The target is a MoaD/ThiS family protein from Bacillota.

Target sequence: MITVKIFGTFRLDSGLKQMQADVKTAKELYPLIMDEVKRIDPNTKLTIKDVKGCILSRGGKQISPSTRLDDGDVICLVPAVAGG

Starting minibinder: SREAEEALKELARVLRFQRTSNPELAEVAKKFNDPEFFRKLDKGELSPEQIKDYLLSYKKDLERLVREHPKESRDARVRIEEIDETVDKYDRSQ

Here is the predicted structure of the unmutated complex.
């Protein structure tokens, strides 16, 4: 079981603060996060592209979508700088 | 608790990752992103109270931004909420 924590303006825009997931790799989180965002707000303007645009981190280090996850991992989803 | 202490560290690291196009917030975040603080954090050289105090110092700077730029403070307000939640969780665990 993986804990996903949502931060920054993505937390504000989605209404999602935290969720649980049972996946083997980080990229498997993206569709699950998007599903949960839609469940909370069916009229959301957020898309899977917005989710994939965020940084995923574990233990203060950025991880790649191909990173394997272990039970008990805490993964943070953090908006990447859009610059402007 | 151990979980609440880890949440303080986690938030500090998350706040370091967050970027912004707002130049006022970027300047305040630059002060927070002190490499020496994060070196100590990674080495386990900071107490939970030291981490809490650092987060609260950042909150004060963010609150000033909200007062001075209320129409352009969305990101700062979210960061304040994140700090409040995490600090409250820690304080309740004492």
């Amino acid at each position: 079981m993986i804990t996903v924590k949502i931060f920054g303006t993505f937390r504000l825009d989605s209404g999602l603060k935290q969720m649980q997931a049972d996946v083997k790799t980080a990229k498997e989180l993206y569709p699950l996060i998007m599903d949960e965002v839609k469940r909370i707000d069916p009229n959301t303007k957020l898309t899977i592209k917005d989710v994939k645009g965020c940084i995923l981190s574990r233990g203060g280090k950025q991880i790649s979508p191909s990173t394997r996850l272990d039970d008990g991992d805490v993964i943070c989803l953090v908006p990447a700088v859009a610059g402007g | 608790s151990r979980e609440a202490e880890e949440a303080l560290k986690e938030l500090a690291r998350v706040l370091r990752f967050q970027r912004t196009s707002n130049p006022e917030l970027a300047e305040v975040a630059k002060k927070f992103n002190d490499p020496e603080f994060f070196r100590k954090l990674d080495k386990g050289e900071l107490s939970p109270e030291q981490i809490k105090d650092y987060l609260l110092s950042y909150k004060k700077d963010l609150e000033r931004l909200v007062r001075e730029h209320p129409k352009e403070s969305r990101d700062a307000r979210v960061r304040i909420e994140e700090i409040d939640e995490t600090v409250d969780k820690y304080d309740r665990s004492q």

All structures and binding effects described here are computed, and none has been checked by experiment.

## Step 1: F17R and R74H

Together, F17R and R74H are predicted to impair binding severely. Binder F17, on helix 1, lies across target S57, G60, K61 and Q62. Arginine keeps the Q62 contact and hydrogen-bonds to the G60 backbone, but covers less of the patch. On binder helix 5, H74 still touches target L12 but loses the salt bridge to target D13, as might be expected of a shorter, mostly neutral side chain. Binder D75 also leaves target T9. Either edit could be responsible, and the starting design remains the baseline.

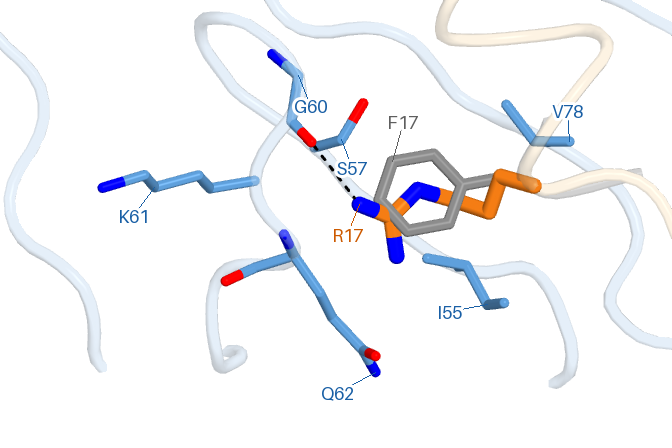
F17R near target S57, G60, K61 and Q62, with the old side chain gray, the new one orange and target residues blue. Throughout, dashed lines are the polar contacts of just the one model drawn; the discussion ignores those that don't recur across predictions.

## Step 2: Q18S and L65F

This pair is predicted to improve binding. Binder Q18 sits in a loop against target V78, which the smaller serine only grazes. Position 65, on binder helix 4, has no consistent target contact as either residue, and binder D75 loses touch with target T9. The contacts don't explain the gain, and neither edit can be credited alone. Both enter the baseline.

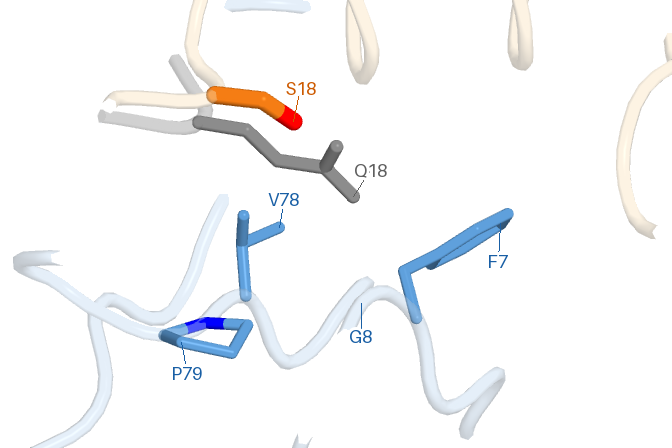
Q18S with target F7, G8, V78 and P79.

## Step 3: V14T

V14T is predicted to impair binding. Binder V14, on helix 1, rests against target F7 and C76. Threonine keeps F7 but trades C76 for target V78, and binder E10 also loses C76. The two side chains are similar in shape, so the likely cost is placing a hydroxyl on a hydrophobic surface. New contacts elsewhere, including a hydrogen bond from binder R16 to the target G60 backbone, don't compensate. Valine stays.

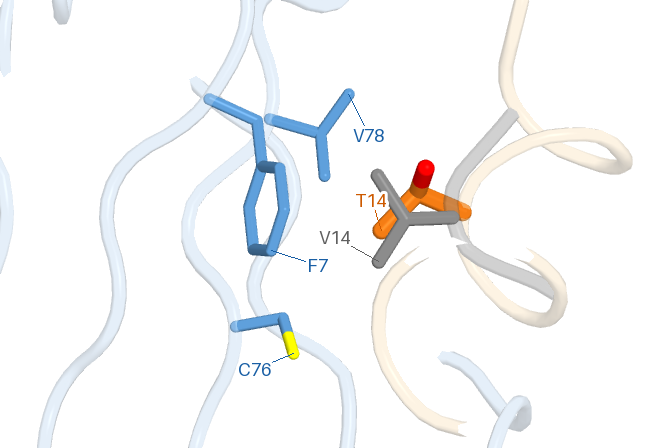
V14T with target F7, C76 and V78.

## Step 4: R13Y

Predicted binding improves with R13Y. Both residues lie against target G60 from binder helix 1, so the contact partner is unchanged. Glycine leaves its backbone exposed, and a flat ring may cover it better than a flexible, charged arginine does. Y13 joins the baseline.

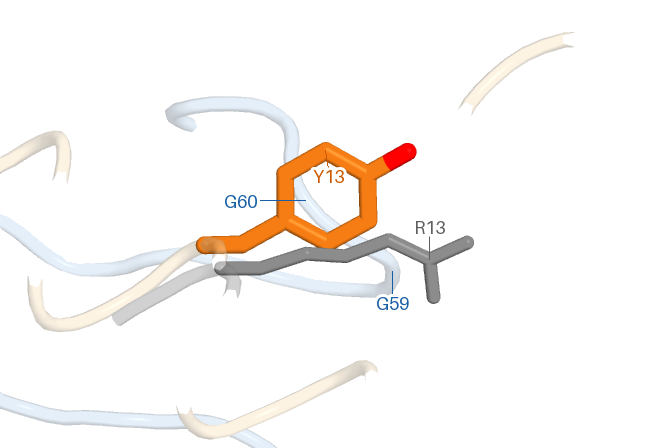
R13Y beside target G59 and G60.

## Step 5: Y13L and R74Q

The combination of Y13L and R74Q is predicted to impair binding sharply. Binder L13 still reaches target G60 and binder Q74 still touches target L12, but neutral glutamine cannot form the salt bridge to target D13. Step 1 lost that same bridge, which makes it the leading suspect, although removing the ring at 13 may also matter. Neither edit is kept.

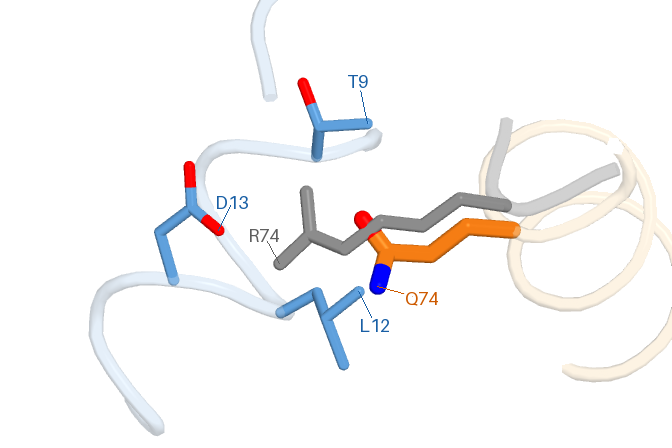
R74Q with target T9, L12 and D13.

## Step 6: V14A and V78L

V14A with V78L brings a large predicted impairment. In the baseline model, binder V14 contacts target F7, C76 and V78, while alanine reaches only F7. Binder E10 loses target C76 too. On helix 5, binder V78 sits against target G8 and L12, and the longer leucine shifts to target T9 and L12. A plausible reading is that one edit underfills its site while the other overfills, but their effects can't be separated. Both valines remain.

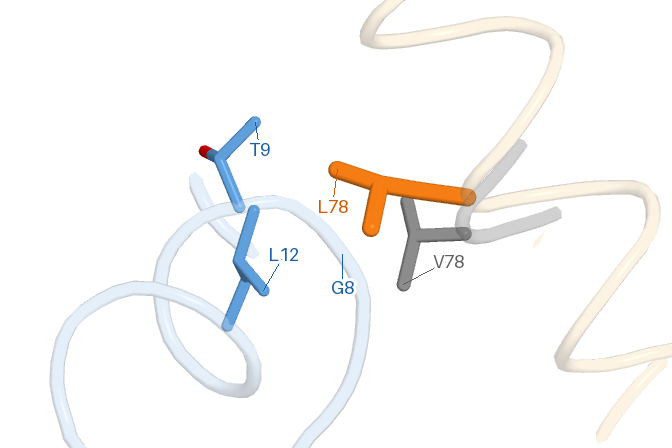
V78L with target G8, T9 and L12.

## Step 7: E82I

E82I is predicted to impair binding. Binder E82, on helix 5, touches target F7 and hydrogen-bonds to the backbone of target G8. Isoleucine keeps F7, loses the bond and comes up against target R11. A bulky, wholly nonpolar side chain probably suits this spot poorly, between exposed backbone and a charged residue. The baseline keeps E82.

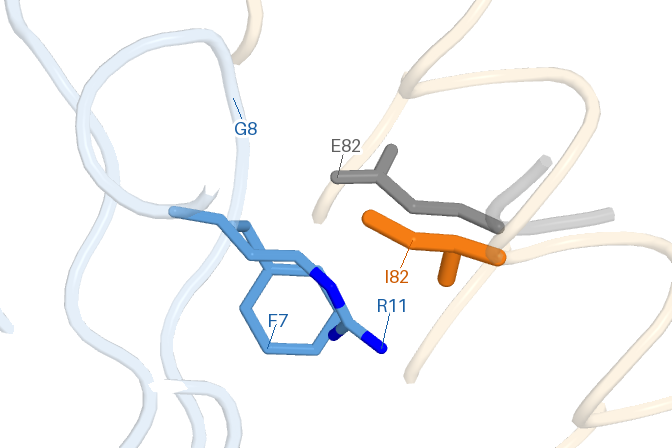
E82I with target F7, G8 and R11.

## Step 8: S73A

S73A leaves predicted binding essentially unchanged. Although it neighbors R74 on binder helix 5, position 73 makes no lasting target contact as serine or alanine. The edit is not carried forward.

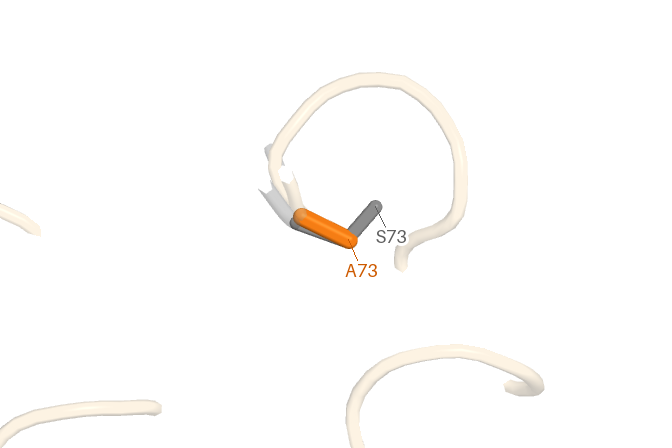
S73A, with no target residue close enough to be drawn.

## Step 9: L11F

The model predicts that L11F impairs binding. Leucine and phenylalanine both contact target F7 from binder helix 1. Farther along that helix, Y13, R16 and F17 gain contacts with target G59, G60 and I55, respectively. The larger ring may be nudging the helix into a less favorable position, so extra contacts need not mean a better fit. L11 is retained.

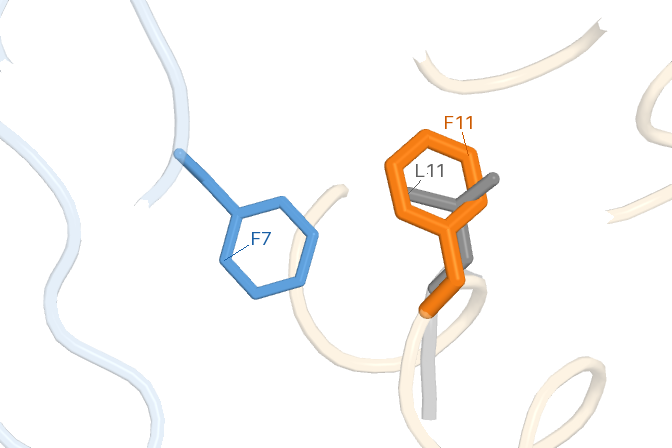
L11F against target F7.

## Step 10: F17L

F17L is predicted to improve binding. Binder F17 lies on target S57, G60 and K61, whereas leucine only brushes target I55, S57, G60, V78 and P79. Binder V78 also loses its contact with target L12. A smaller aliphatic side chain may settle more easily toward the hydrophobic residues here, but such light contacts don't establish the reason. L17 becomes part of the baseline.

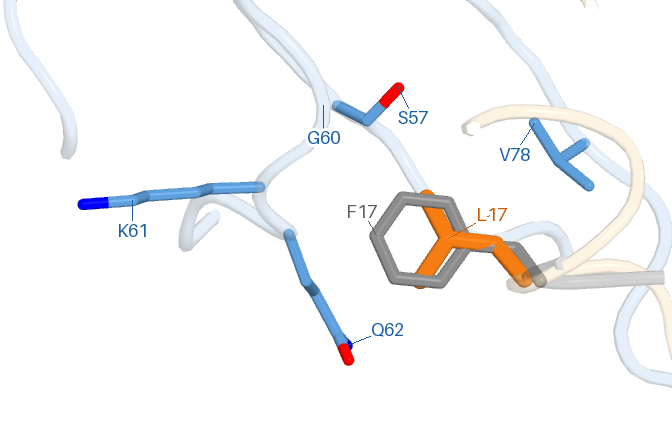
F17L with target S57, G60, K61, Q62 and V78.

## Step 11: E82Q

With E82Q, predicted binding is about the same. Glutamine preserves both the contact with target F7 and the hydrogen bond to the target G8 backbone, suggesting that the negative charge is dispensable. Elsewhere, binder V78 regains target L12, and binder E85 loses its salt bridge to target K17. The baseline is unchanged.

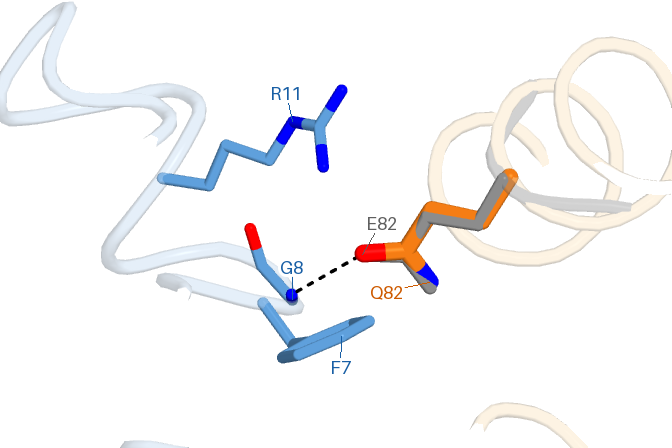
E82Q with target F7, G8 and R11.

## Step 12: Y13W and E72D

Y13W and E72D together have little effect on predicted binding. Tryptophan extends the binder's contact from target G60 to G59 as well, and binder V78 picks up target L12. Binder loop position 72 has no stable target contact with either acid. The glycine patch seems to accept a larger ring without rewarding it, and neither edit is adopted.

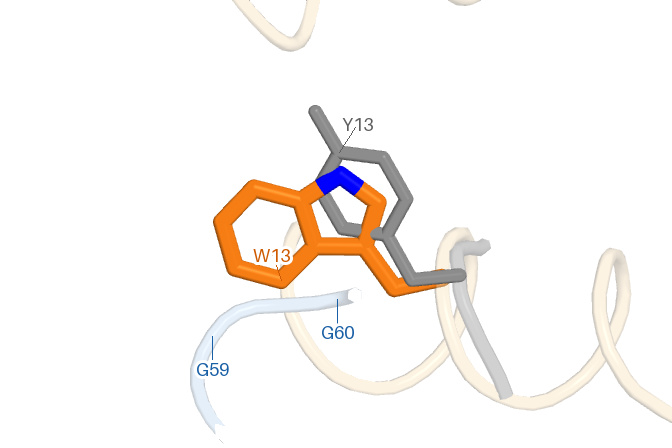
Y13W beside target G59 and G60.

## Step 13: R19M

R19M is predicted to be neutral for binding. This binder loop residue touches target A80 as either arginine or methionine, so the contact probably relies on the long aliphatic portion more than the charge. R19 stays.

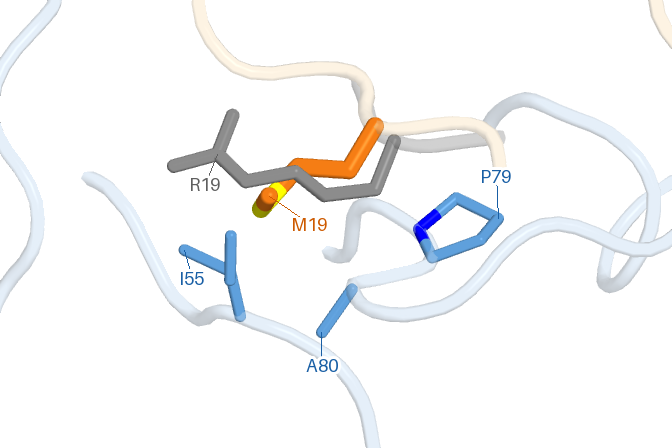
R19M with target I55, P79 and A80.

## Step 14: S73T and D75F

Predicted binding holds steady with S73T and D75F. Binder position 73 still has no persistent partner, while position 75 on helix 5 swaps target T9 for A82 in the target's tail. Binder L17 meets target I55, S18 hydrogen-bonds to the target P79 backbone, and R19 exchanges its packing on target A80 for a hydrogen bond between their backbones. The rearrangement yields no net gain and is not kept.

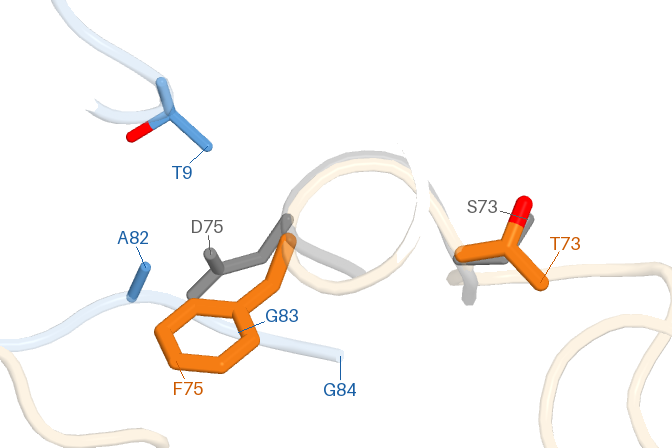
D75F and S73T with target T9, A82, G83 and G84.

## Step 15: D75Q and V78A

This pair makes no appreciable difference to predicted binding. Binder Q75 touches target T9 just as aspartate does. Binder A78 keeps the contact with target G8 and adds target L12, so a smaller residue appears acceptable here, at least alongside Q75. The baseline stands.

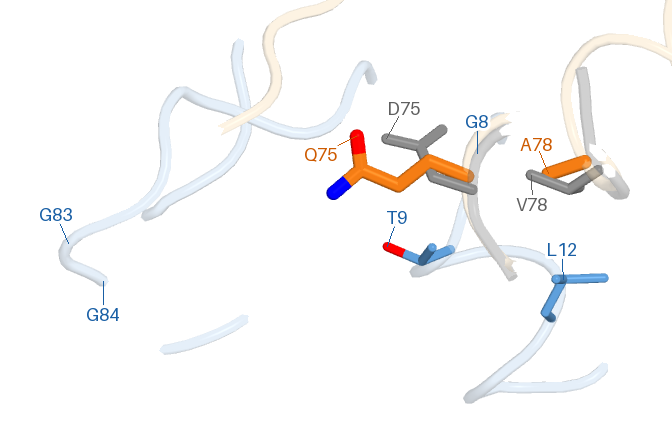
D75Q and V78A with target G8, T9, L12, G83 and G84.

## Step 16: E72H

E72H neither improves nor impairs predicted binding. Neither side chain engages the target consistently from this binder loop, which fits its tolerance of aspartate in step 12. E72 remains.

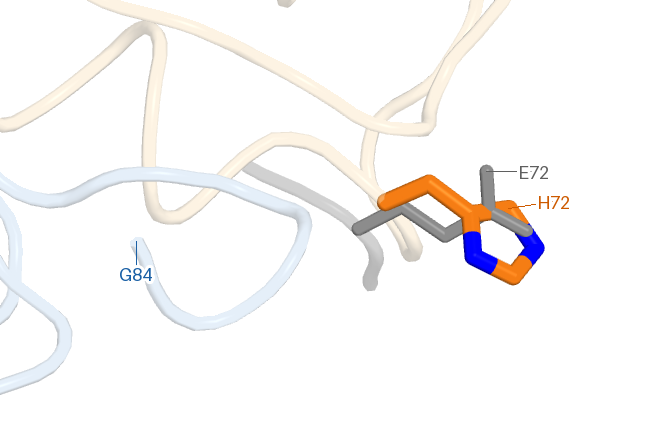
E72H near target G84.

## Step 17: L11E and V78L

Combining L11E and V78L is predicted to impair binding greatly. Binder E11 scarcely reaches target F7, replacing a hydrophobic contact with a charge beside an aromatic ring. Binder L78 again leaves target G8 for T9 and L12, and binder R74 loses its contact with L12. Both designs containing L78 fare very poorly, which is consistent with crowding, but each also weakens a hydrophobic contact on helix 1. Both edits are discarded.

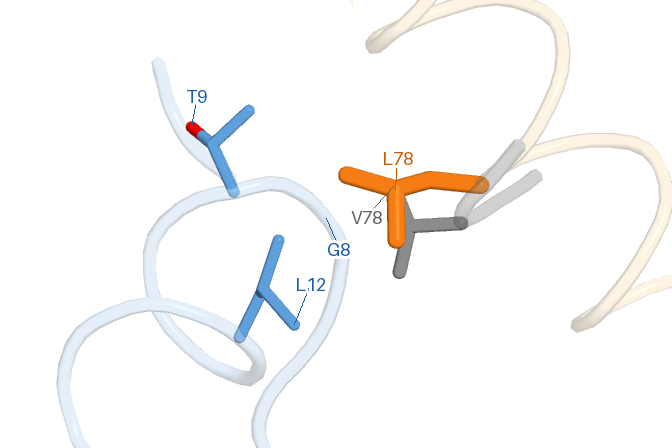
V78L beside target G8, T9 and L12.

## Step 18: D75E and E82T

D75E with E82T leaves predicted binding about level. Binder E75 keeps target T9 and adds target A82. Binder T82 touches target F7 but lacks the hydrogen bond to target G8. Unless E75 is compensating, that bond is not essential, and isoleucine's penalty in step 7 may owe more to its nonpolar bulk near target R11. Neither edit is carried forward.

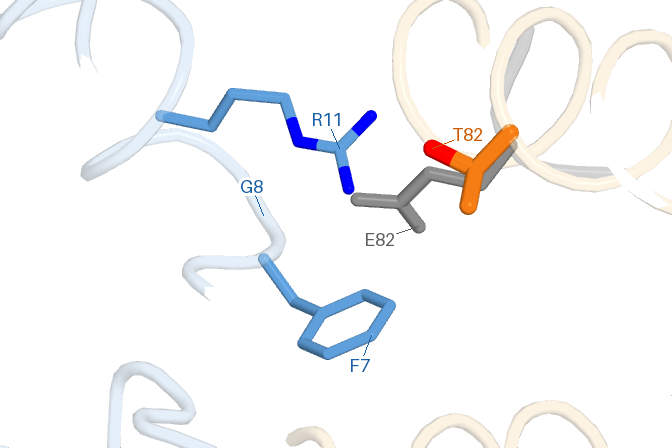
E82T with target F7, G8 and R11.

## The final design and what the predictions favor

The best design is the baseline from step 10, carrying R13Y, F17L, Q18S and L65F. It is predicted to bind far better than the start, with a confidently modeled interface.

Final sequence: SREAEEALKELAYVLRLSRTSNPELAEVAKKFNDPEFFRKLDKGELSPEQIKDYLLSYKKDLERFVREHPKESRDARVRIEEIDETVDKYDRSQ

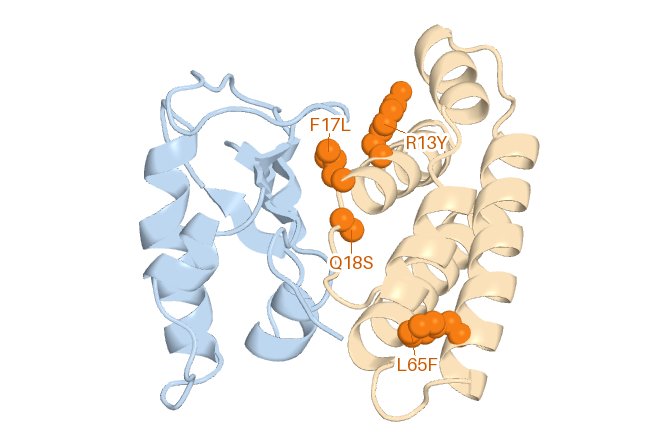
The final complex, with the target pale blue, the binder pale orange and side chains that differ from the start as orange spheres.

The predictions favor a closely fitted hydrophobic center, with binder L11 against target F7 and binder V14 against target F7, C76 and V78. Binder position 78 appears to need a small residue over target G8, either valine or possibly alanine. On helix 1, tyrosine at 13 suits target G60, and leucine is preferred to phenylalanine at 17.

Around that center, the models favor keeping binder R74 paired with target D13, though it is never changed alone, and a polar residue at binder 82 near target G8 and R11. Binder E10 forms a salt bridge with target K5, and binder E85 with target R11 and K17, but neither position is tested. Binder positions 19, 72, 73 and 75 tolerate the substitutions tried.

The predictions argue against a bulky ring at binder 11, a hydroxyl at 14 and isoleucine at 82. On the evidence of paired edits only, they also discourage a charge at 11, alanine at 14, arginine at 17, leucine at 78 and losing the positive charge at 74.